The starting design, a 119-residue nanobody, had no settled way of sitting on its target, a bacterial plasmid stabilization protein: modelling could not place it with confidence. Every structure and outcome here is a computed view of the interface, and none was measured in a lab.

Target sequence: MPRYELLLEPEVHEARKRLPGHVRQRVKRAIDELADTPRPAGSHDVDVTGLDVPAGIELRRLRMDVWRILYAVSDGDGWVWVLAIRRRPPYDYEDLAEIVARLR

Starting nanobody: EVQLVESGGGVVQPGGSLRLSCAASGFTISSYFMYWYRQAAGIERELIASILFNGATYYVDSVKGRFTISRDNSENTMYLQMNSLRAEDTGLYYCATQFRGGSFGDLVWGQGTLVTVSS

In silico complex, binder last:
């Protein structure tokens, strides 16, 4: 499998400073590894029913303790786009719709 | 070699305007996420604006409505238009990018351009 281009949202770059020290390195490794393994164990597809996700883009969530890494995969274009790091979702669908709009 | 060079900083009165430029070489800016950060004395650099490869833009609340990030892909240059400048906008302004093959938290930085807002 070819290596994917890894793209990170601005807030993902800033989120590292707010992670607890013991979590920071684990999250960093998990994100870096998505470039080689975009669908690792512990990840799941996200139900995008009712959302306007562009064709060929798959929205996924990687669980890591209380943390969630939300990301998109395009196999056709060869990239993984890390969209957010969340401790827990604060809102259903409202937040997801705003995130999905970035993929247009 | 990947290089970012900021320019356009200077001294301006409160309420004034400046336009910063970030000339990129060694890569195509439209293929990457591009950022503006600023650093006031004694404070860590803070993200203030970004433009993603798809053209989406994001701003922190303190600059929203006053600053506009943009790019000219034919000149491989990113801009920050700063209007209604305030004393708290004083600082060193950096452009940055997440270069391909980079790691979480790794950014490539320019040298910075100084903006001073004083009466």
């Amino acid at each position: 499998m070819p290596r994917y281009e890894l793209l990170l949202e601005p807030e993902v770059h800033e989120a590292r400073k707010r992670l607890p020290g013991h979590v920071r390195q684990r999250v960093k490794r998990a994100i870096d590894e998505l470039a080689d393994t975009p669908r690792p164990a512990g990840s799941h597809d996200v139900d995008v029913t009712g959302l306007d996700v562009p064709a060929g883009i798959e929205l996924r969530r990687l669980r890591m303790d209380v943390w969630r890494i939300l990301y998109a995969v395009s196999d056709g274009d060869g990239w993984v786009w890390v969209l957010a790091i969340r401790r827990r979702p604060p809102y259903d669908y409202e937040d997801l719709a705003e995130i999905v709009a970035r993929l247009r | 070699e990947v290089q970012l060079v900021e320019s356009g900083g200077g001294v301006v009165q409160p309420g004034g305007s400046l336009r910063l430029s970030c000339a990129a070489s060694g890569f195509t800016i439209s293929s990457y996420f591009m950022y503006w950060y600023r650093q006031a004395a004694g404070i860590e650099r803070e993200l203030i604006a970004s433009i993603l490869f798809n053209g989406a833009t994001y701003y922190v609340d303190s600059v929203k409505g006053r600053f506009t990030i943009s790019r000219d892909n034919s000149e491989n240059t990113m801009y920050l238009q700063m209007n209604s400048l305030r004393a708290e906008d004083t600082g060193l302004y950096y452009c940055a990018t997440q270069f391909r093959g980079g790691s979480f938290g790794d950014l490539v930085w320019g040298q910075g351009t100084l903006v001073t807002v004083s009466s």

Residues are numbered sequentially along each chain, not by an antibody scheme. Each candidate made substitutions in the baseline, the best nanobody so far.

Y32R/F104M/L107I was evaluated first, and the prediction for binding was unfavorable. It put a positive charge in CDR1 and swapped two hydrophobic side chains in CDR3. Neither design could be placed reliably, so no contacts explained the result.

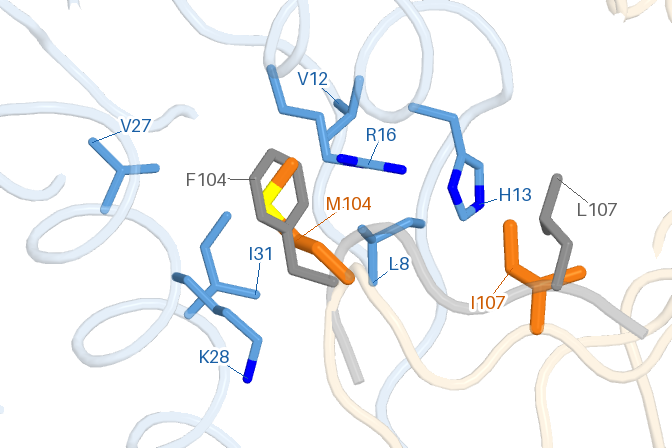
F104M and L107I, with old side chains gray, new ones orange, and target residues including Leu8, Val12, His13 and Ile31 blue. Each close-up shows one of several predicted models, with close polar atoms joined by dashes; the text goes by what most predictions agree on, which may be fewer bonds.

S50M/N54Y/F104N also hurt predicted binding. Two CDR2 side chains grew and a CDR3 ring became a small polar amide, but the nanobody's placement stayed uncertain.

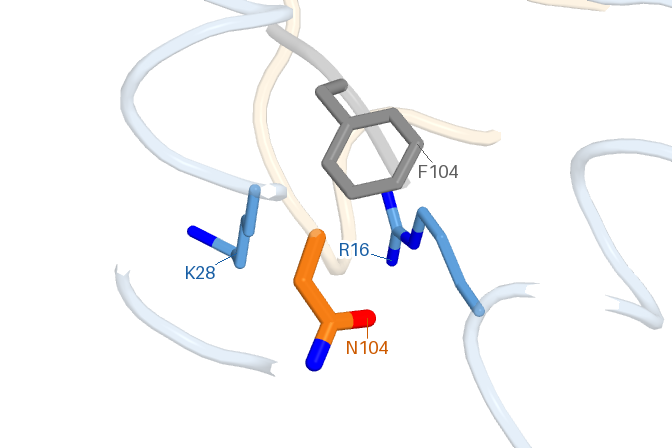
F104N near target Arg16 and Lys28, with the old binder laid onto the new pose.

Relative to the baseline, S50L weakened the modelled association. Trading a small hydroxyl side chain in CDR2 for greasy leucine again gave no dependable structure to interpret.

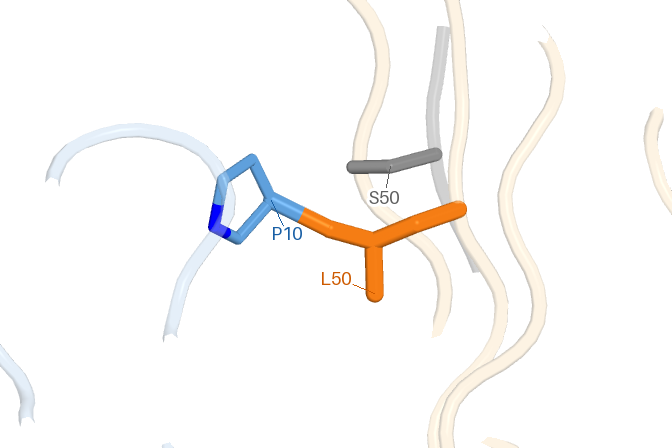
S50L beside target Pro10.

For N54S, the computed call was weaker binding. This CDR2 position became shorter while staying polar, and the pose remained unresolved.

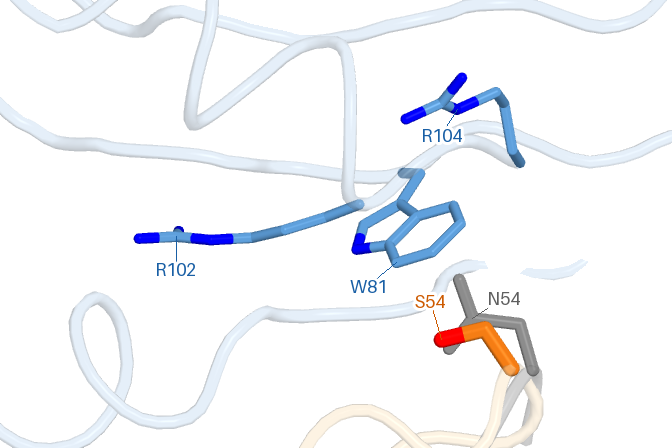
N54S with target Trp81, Arg102 and Arg104.

The predicted interface of Y32K/A56G/F104W was far better than the baseline's, and a well-defined pose appeared. In CDR3, Trp104 nestled among the target's Leu8, Val12, Leu19, Val27, Ile31 and Ile85, along with Arg16 and Lys28, while making a backbone hydrogen bond to target Asp32. Such a largely hydrophobic pocket plausibly suited tryptophan's broad double ring. In CDR1, Lys32 formed a salt bridge with target Glu5, whereas Gly56 in CDR2 made no lasting contact. This candidate could not divide the credit, and all three substitutions entered the new baseline.

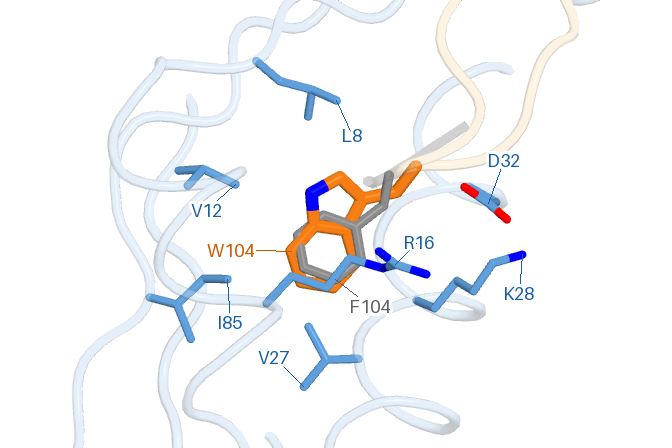
F104W among target Leu8, Val12, Arg16, Val27, Lys28, Asp32 and Ile85.

The prediction for Y35T was strongly unfavorable. Tyr35 in CDR1 had rested against target Pro10 and His13, hydrogen bonding to that histidine and to the backbone of target Leu8. Threonine also has a hydroxyl but probably lacked the reach, and the nanobody lost its defined pose.

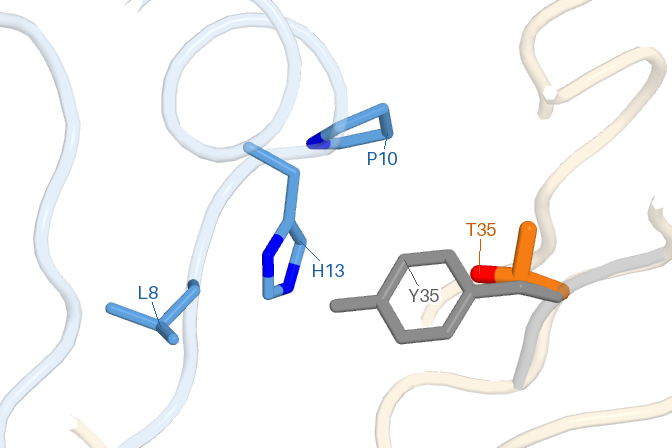
Y35T near target Leu8, Pro10 and His13, with the variant laid onto the earlier design's pose.

W104V badly hurt modelled binding. With valine replacing the tryptophan that had occupied the target's pocket, the nanobody could no longer be placed reliably. Hydrophobic character alone was apparently insufficient in so small a side chain.

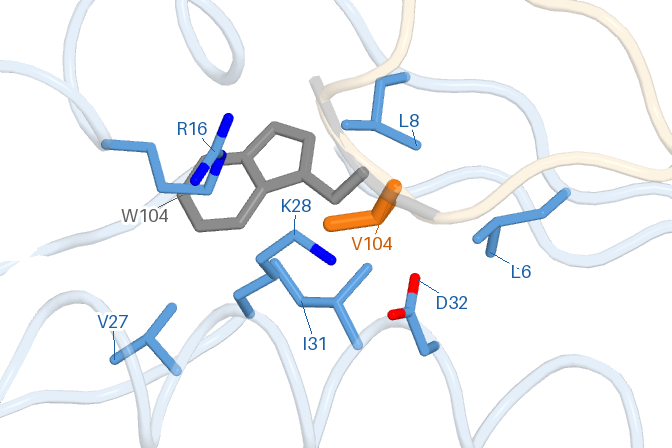
W104V amid target residues including Leu6, Leu8, Val27 and Ile31.

Compared with the baseline, F33I/L52Y/R100L weakened the predicted association. In CDR1, Ile33 kept phenylalanine's contacts with target Leu7 and Trp81 but lost Leu8 and Glu9. In CDR2, Tyr52 still met target Trp81, and added contact with Pro10 and a hydrogen bond to Glu9. In CDR3, Arg100 had lain along target Met1, Pro2 and Glu5, bonding to the Pro2 backbone, whereas leucine only grazed Glu5. The losses may have outweighed the gains, though the three effects could not be separated.

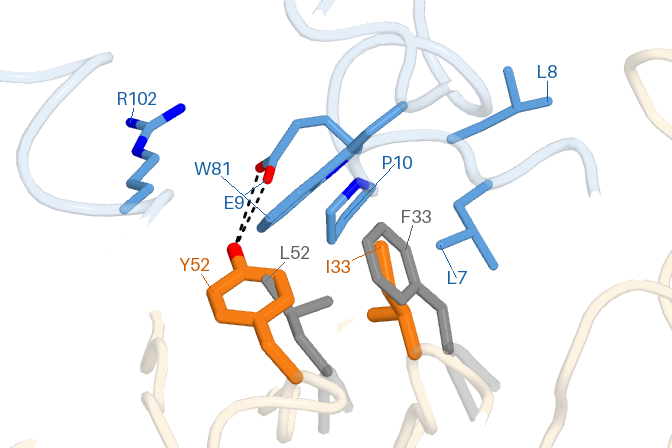
F33I and L52Y with target Leu7, Leu8, Glu9, Pro10, Trp81 and Arg102.

For F99R, the call was greatly improved predicted binding, and it became the baseline. Neither phenylalanine nor arginine at this CDR3 position touched the target consistently, so direct contacts did not explain the gain.

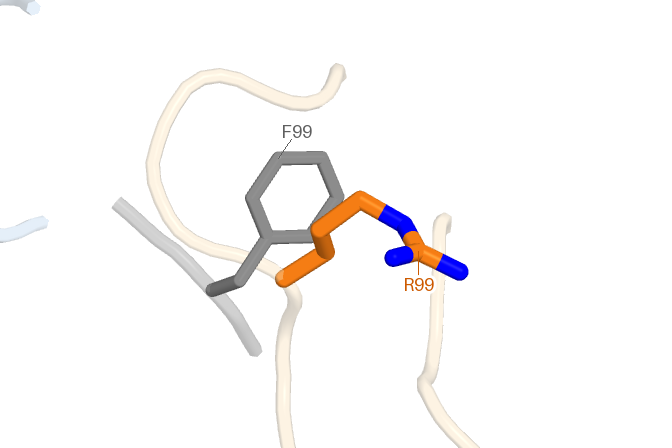
F99R, with no target residue close enough to be drawn.

The modelled interface of N54D/S103V/W104F was much worse than that of the new baseline, and its pose became uncertain. The nanobody's Asn54 had only brushed the target, but its Ser103 had hydrogen bonded to target Lys28 and Asp32, which a valine side chain cannot do. Phenylalanine also offered the pocket less surface than Trp104. Either loss, or the new negative charge, could have contributed.

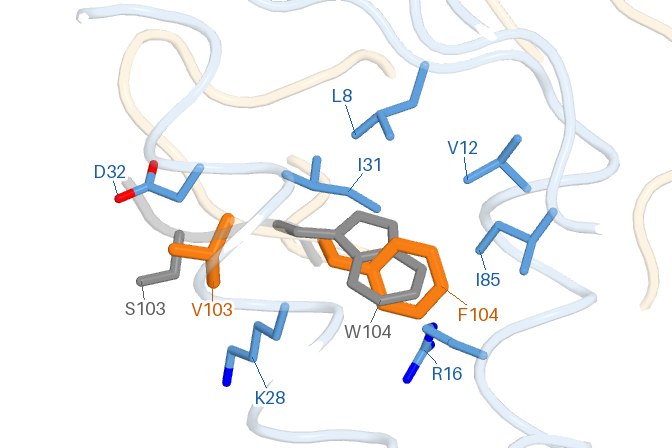
W104F and S103V with target residues including Leu8, Lys28, Ile31 and Asp32.

L52T drew a favorable prediction and was carried forward. Threonine lay against target Trp81 as leucine had, while the nanobody's Tyr35 and Ser50 lost their packing against target Pro10. A smaller, more polar residue may have sat more comfortably here, but the contacts offered no clear reason.

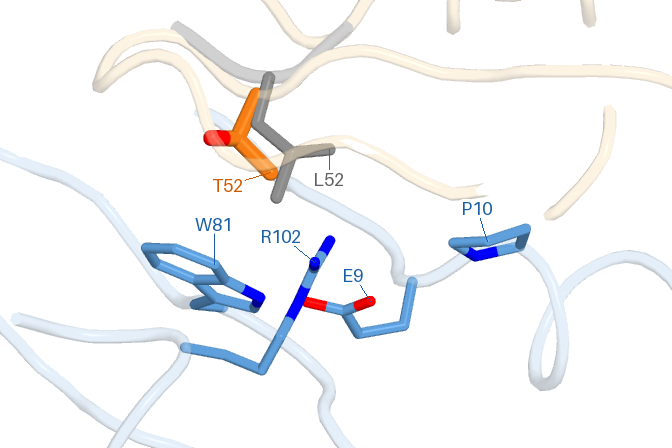
L52T near target Glu9, Pro10, Trp81 and Arg102.

F33W was predicted to hurt binding severely. The nanobody's Phe33 had fitted against target Leu7, Leu8 and Trp81, and with tryptophan no reliable pose remained. The enlargement that this nanobody had accepted at position 104 probably overcrowded this site.

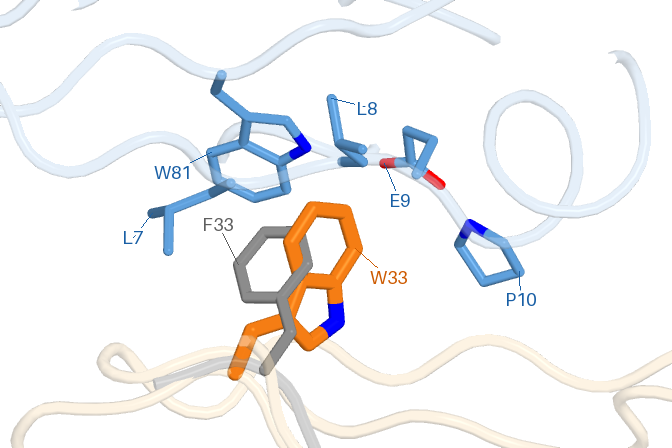
F33W beside target Leu7, Leu8, Glu9, Pro10 and Trp81.

Against the baseline, G105A weakened the computed association. Gly105 in CDR3 had lightly touched target His13 and Arg16, and alanine skimmed only Arg16, although the nanobody's Leu107 gained contact with His13. These small shifts explained little; the loop may have needed glycine's flexibility next to Trp104.

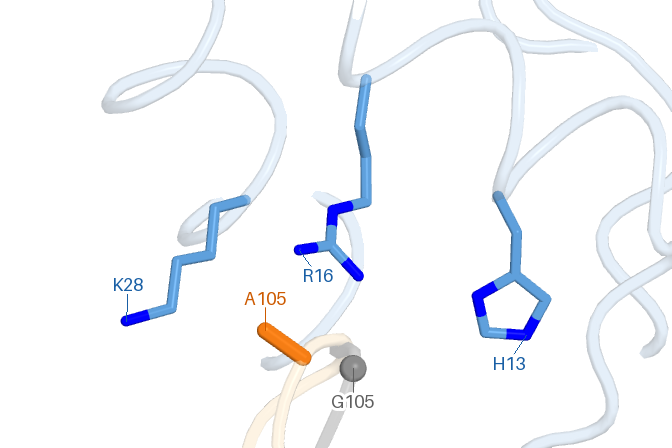
G105A with target His13, Arg16 and Lys28.

The call on S103R was reduced binding in the model. Arginine lay against target Asp32 but gave up serine's hydrogen bonds to Asp32 and Lys28, and the nanobody's Arg100 lost its hold on target Met1 and Pro2. A well-placed hydroxyl seemed to be worth more here than a long side chain with a charge opposite to the aspartate's.

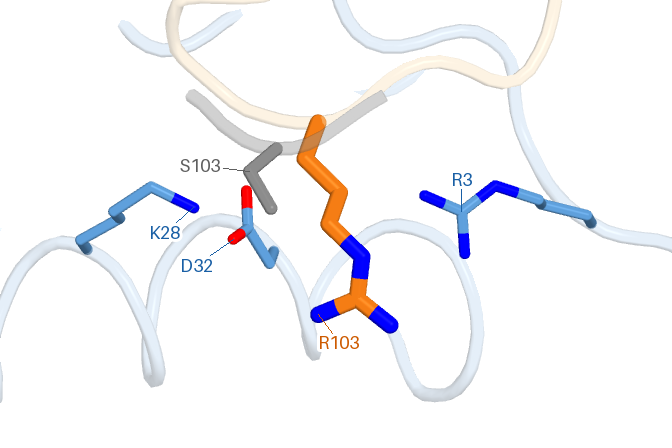
S103R near target Arg3, Lys28 and Asp32.

With W104L, the predicted interface was far poorer than the baseline's. Leucine still met target Leu8, Val12, Arg16, Lys28 and Ile31 but no longer reached Val27 or Ile85, and the backbone hydrogen bond moved from target Asp32 to Lys28. The nanobody's Arg100 lost contacts too. Together with the valine result, this suggested that the pocket needed filling completely.

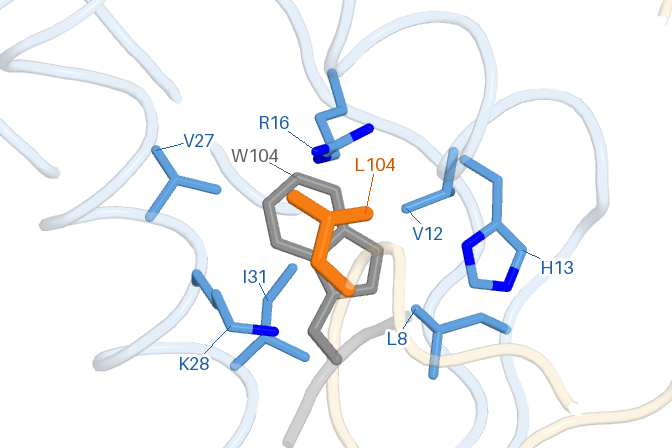
W104L among target residues including Leu8, Val12, Val27 and Ile31.

S50T/Q98R/S103D received a strongly unfavorable prediction, with no trustworthy pose. In the baseline nanobody, Ser50 had brushed target Pro10, Gln98 had leaned on target Leu8, and Ser103 had bonded to target Lys28 and Asp32. The new aspartate may have repelled Asp32, though its effect was not isolated.

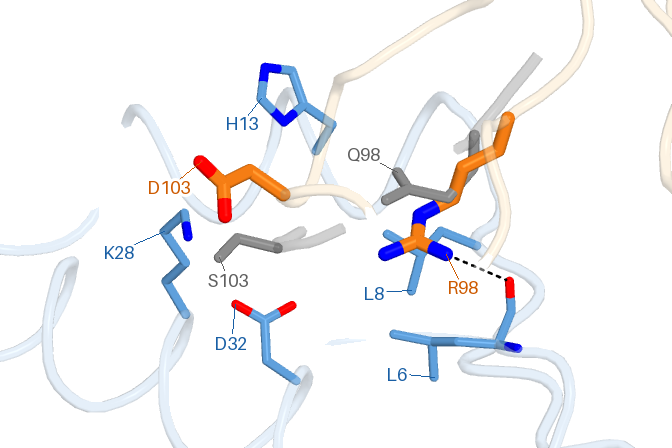
Q98R and S103D with target Leu6, Leu8, His13, Lys28 and Asp32.

Y35T, repeated on the current baseline, again did heavy damage to predicted binding. This time a pose survived, in which threonine touched target Pro10 but made neither of tyrosine's hydrogen bonds, to target His13 and the Leu8 backbone. The salt bridge from nanobody Lys32 to target Glu5 also disappeared, and a new hydrogen bond from nanobody Tyr37 to target Glu14 evidently did not compensate.

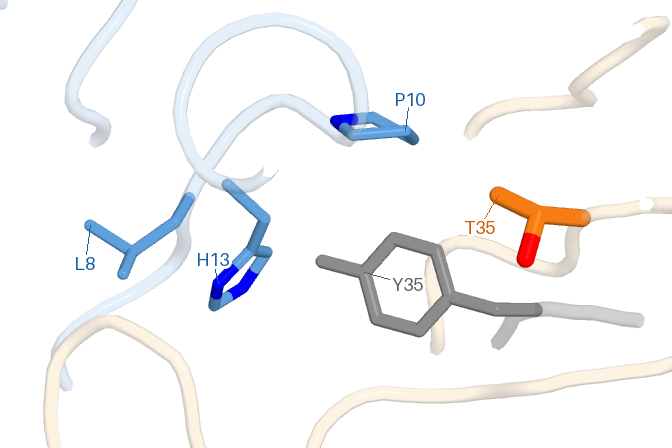
Y35T beside target Leu8, Pro10 and His13.

Relative to the baseline, Y35L/G101F/G105R greatly weakened the modelled association. The nanobody's Leu35 met target Pro10 without tyrosine's hydrogen bonds. In CDR3, Phe101 rested on target Arg3 where glycine had grazed Pro2, and Arg105 brought a positive charge close to target Arg16 and Lys28. Lost bonds and charge repulsion were both plausible causes.

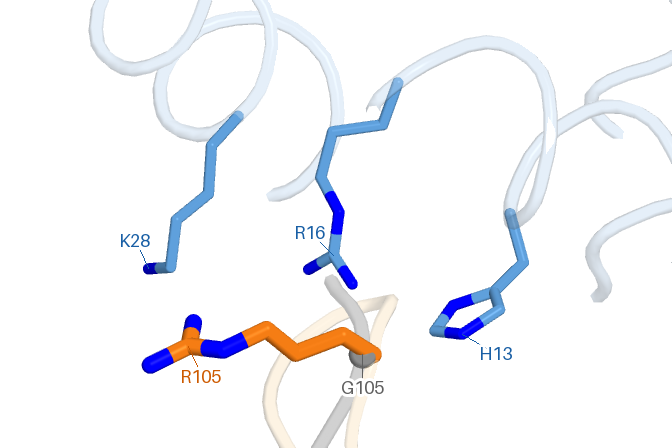
G105R near target His13, Arg16 and Lys28.

For S50F/T57V/S103Y, the computed call was much weaker binding, and the placement became unreliable. Bulky rings replaced two small nanobody serines, one beside target Pro10 and one bonded to target Lys28 and Asp32, so crowding was possible. Thr57 in CDR2 had made a backbone hydrogen bond to target Arg102, which valine could in principle have kept. No single substitution could be blamed.

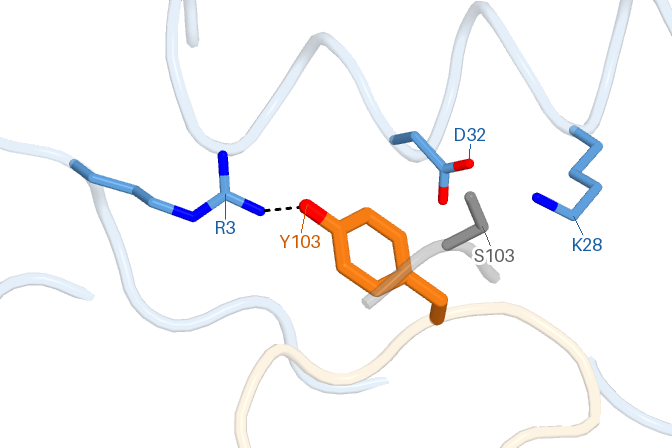
S103Y with target Arg3, Lys28 and Asp32.

The best design overall carried Y32K/L52T/A56G/F99R/F104W. It had a confidently modelled interface and was predicted to bind far better than the starting nanobody.

Final nanobody: EVQLVESGGGVVQPGGSLRLSCAASGFTISSKFMYWYRQAAGIERELIASITFNGGTYYVDSVKGRFTISRDNSENTMYLQMNSLRAEDTGLYYCATQRRGGSWGDLVWGQGTLVTVSS

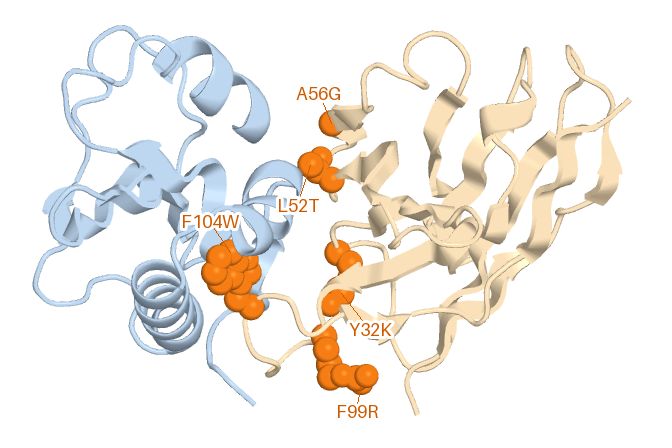
The whole final complex, with the target pale blue, the binder pale orange, and side chains that differ from the start as orange spheres.

Against this target, the predictions favored a binder with tryptophan at 104, filling the pocket lined by target Leu8, Val12, Val27, Ile31 and Ile85. They preferred small neighbors for it: serine at 103, bonding to target Lys28 and Asp32, and glycine at 105. In CDR1 they favored tyrosine at 35, long enough to bond to target His13 and the Leu8 backbone, and phenylalanine at 33 against target Leu7, Leu8 and Trp81. In the best design, positively charged Lys32 and Arg100 paired with target Glu5. Threonine was preferred to leucine at binder position 52, and arginine strongly to phenylalanine at 99, for reasons the contacts did not reveal.

The predictions argued against shrinking binder residues 35 or 104, or enlarging 33, 103 or 105. More tentatively, since these changes came only in combinations, they also discouraged a negative charge beside target Asp32 or a positive one beside target Arg16 and Lys28.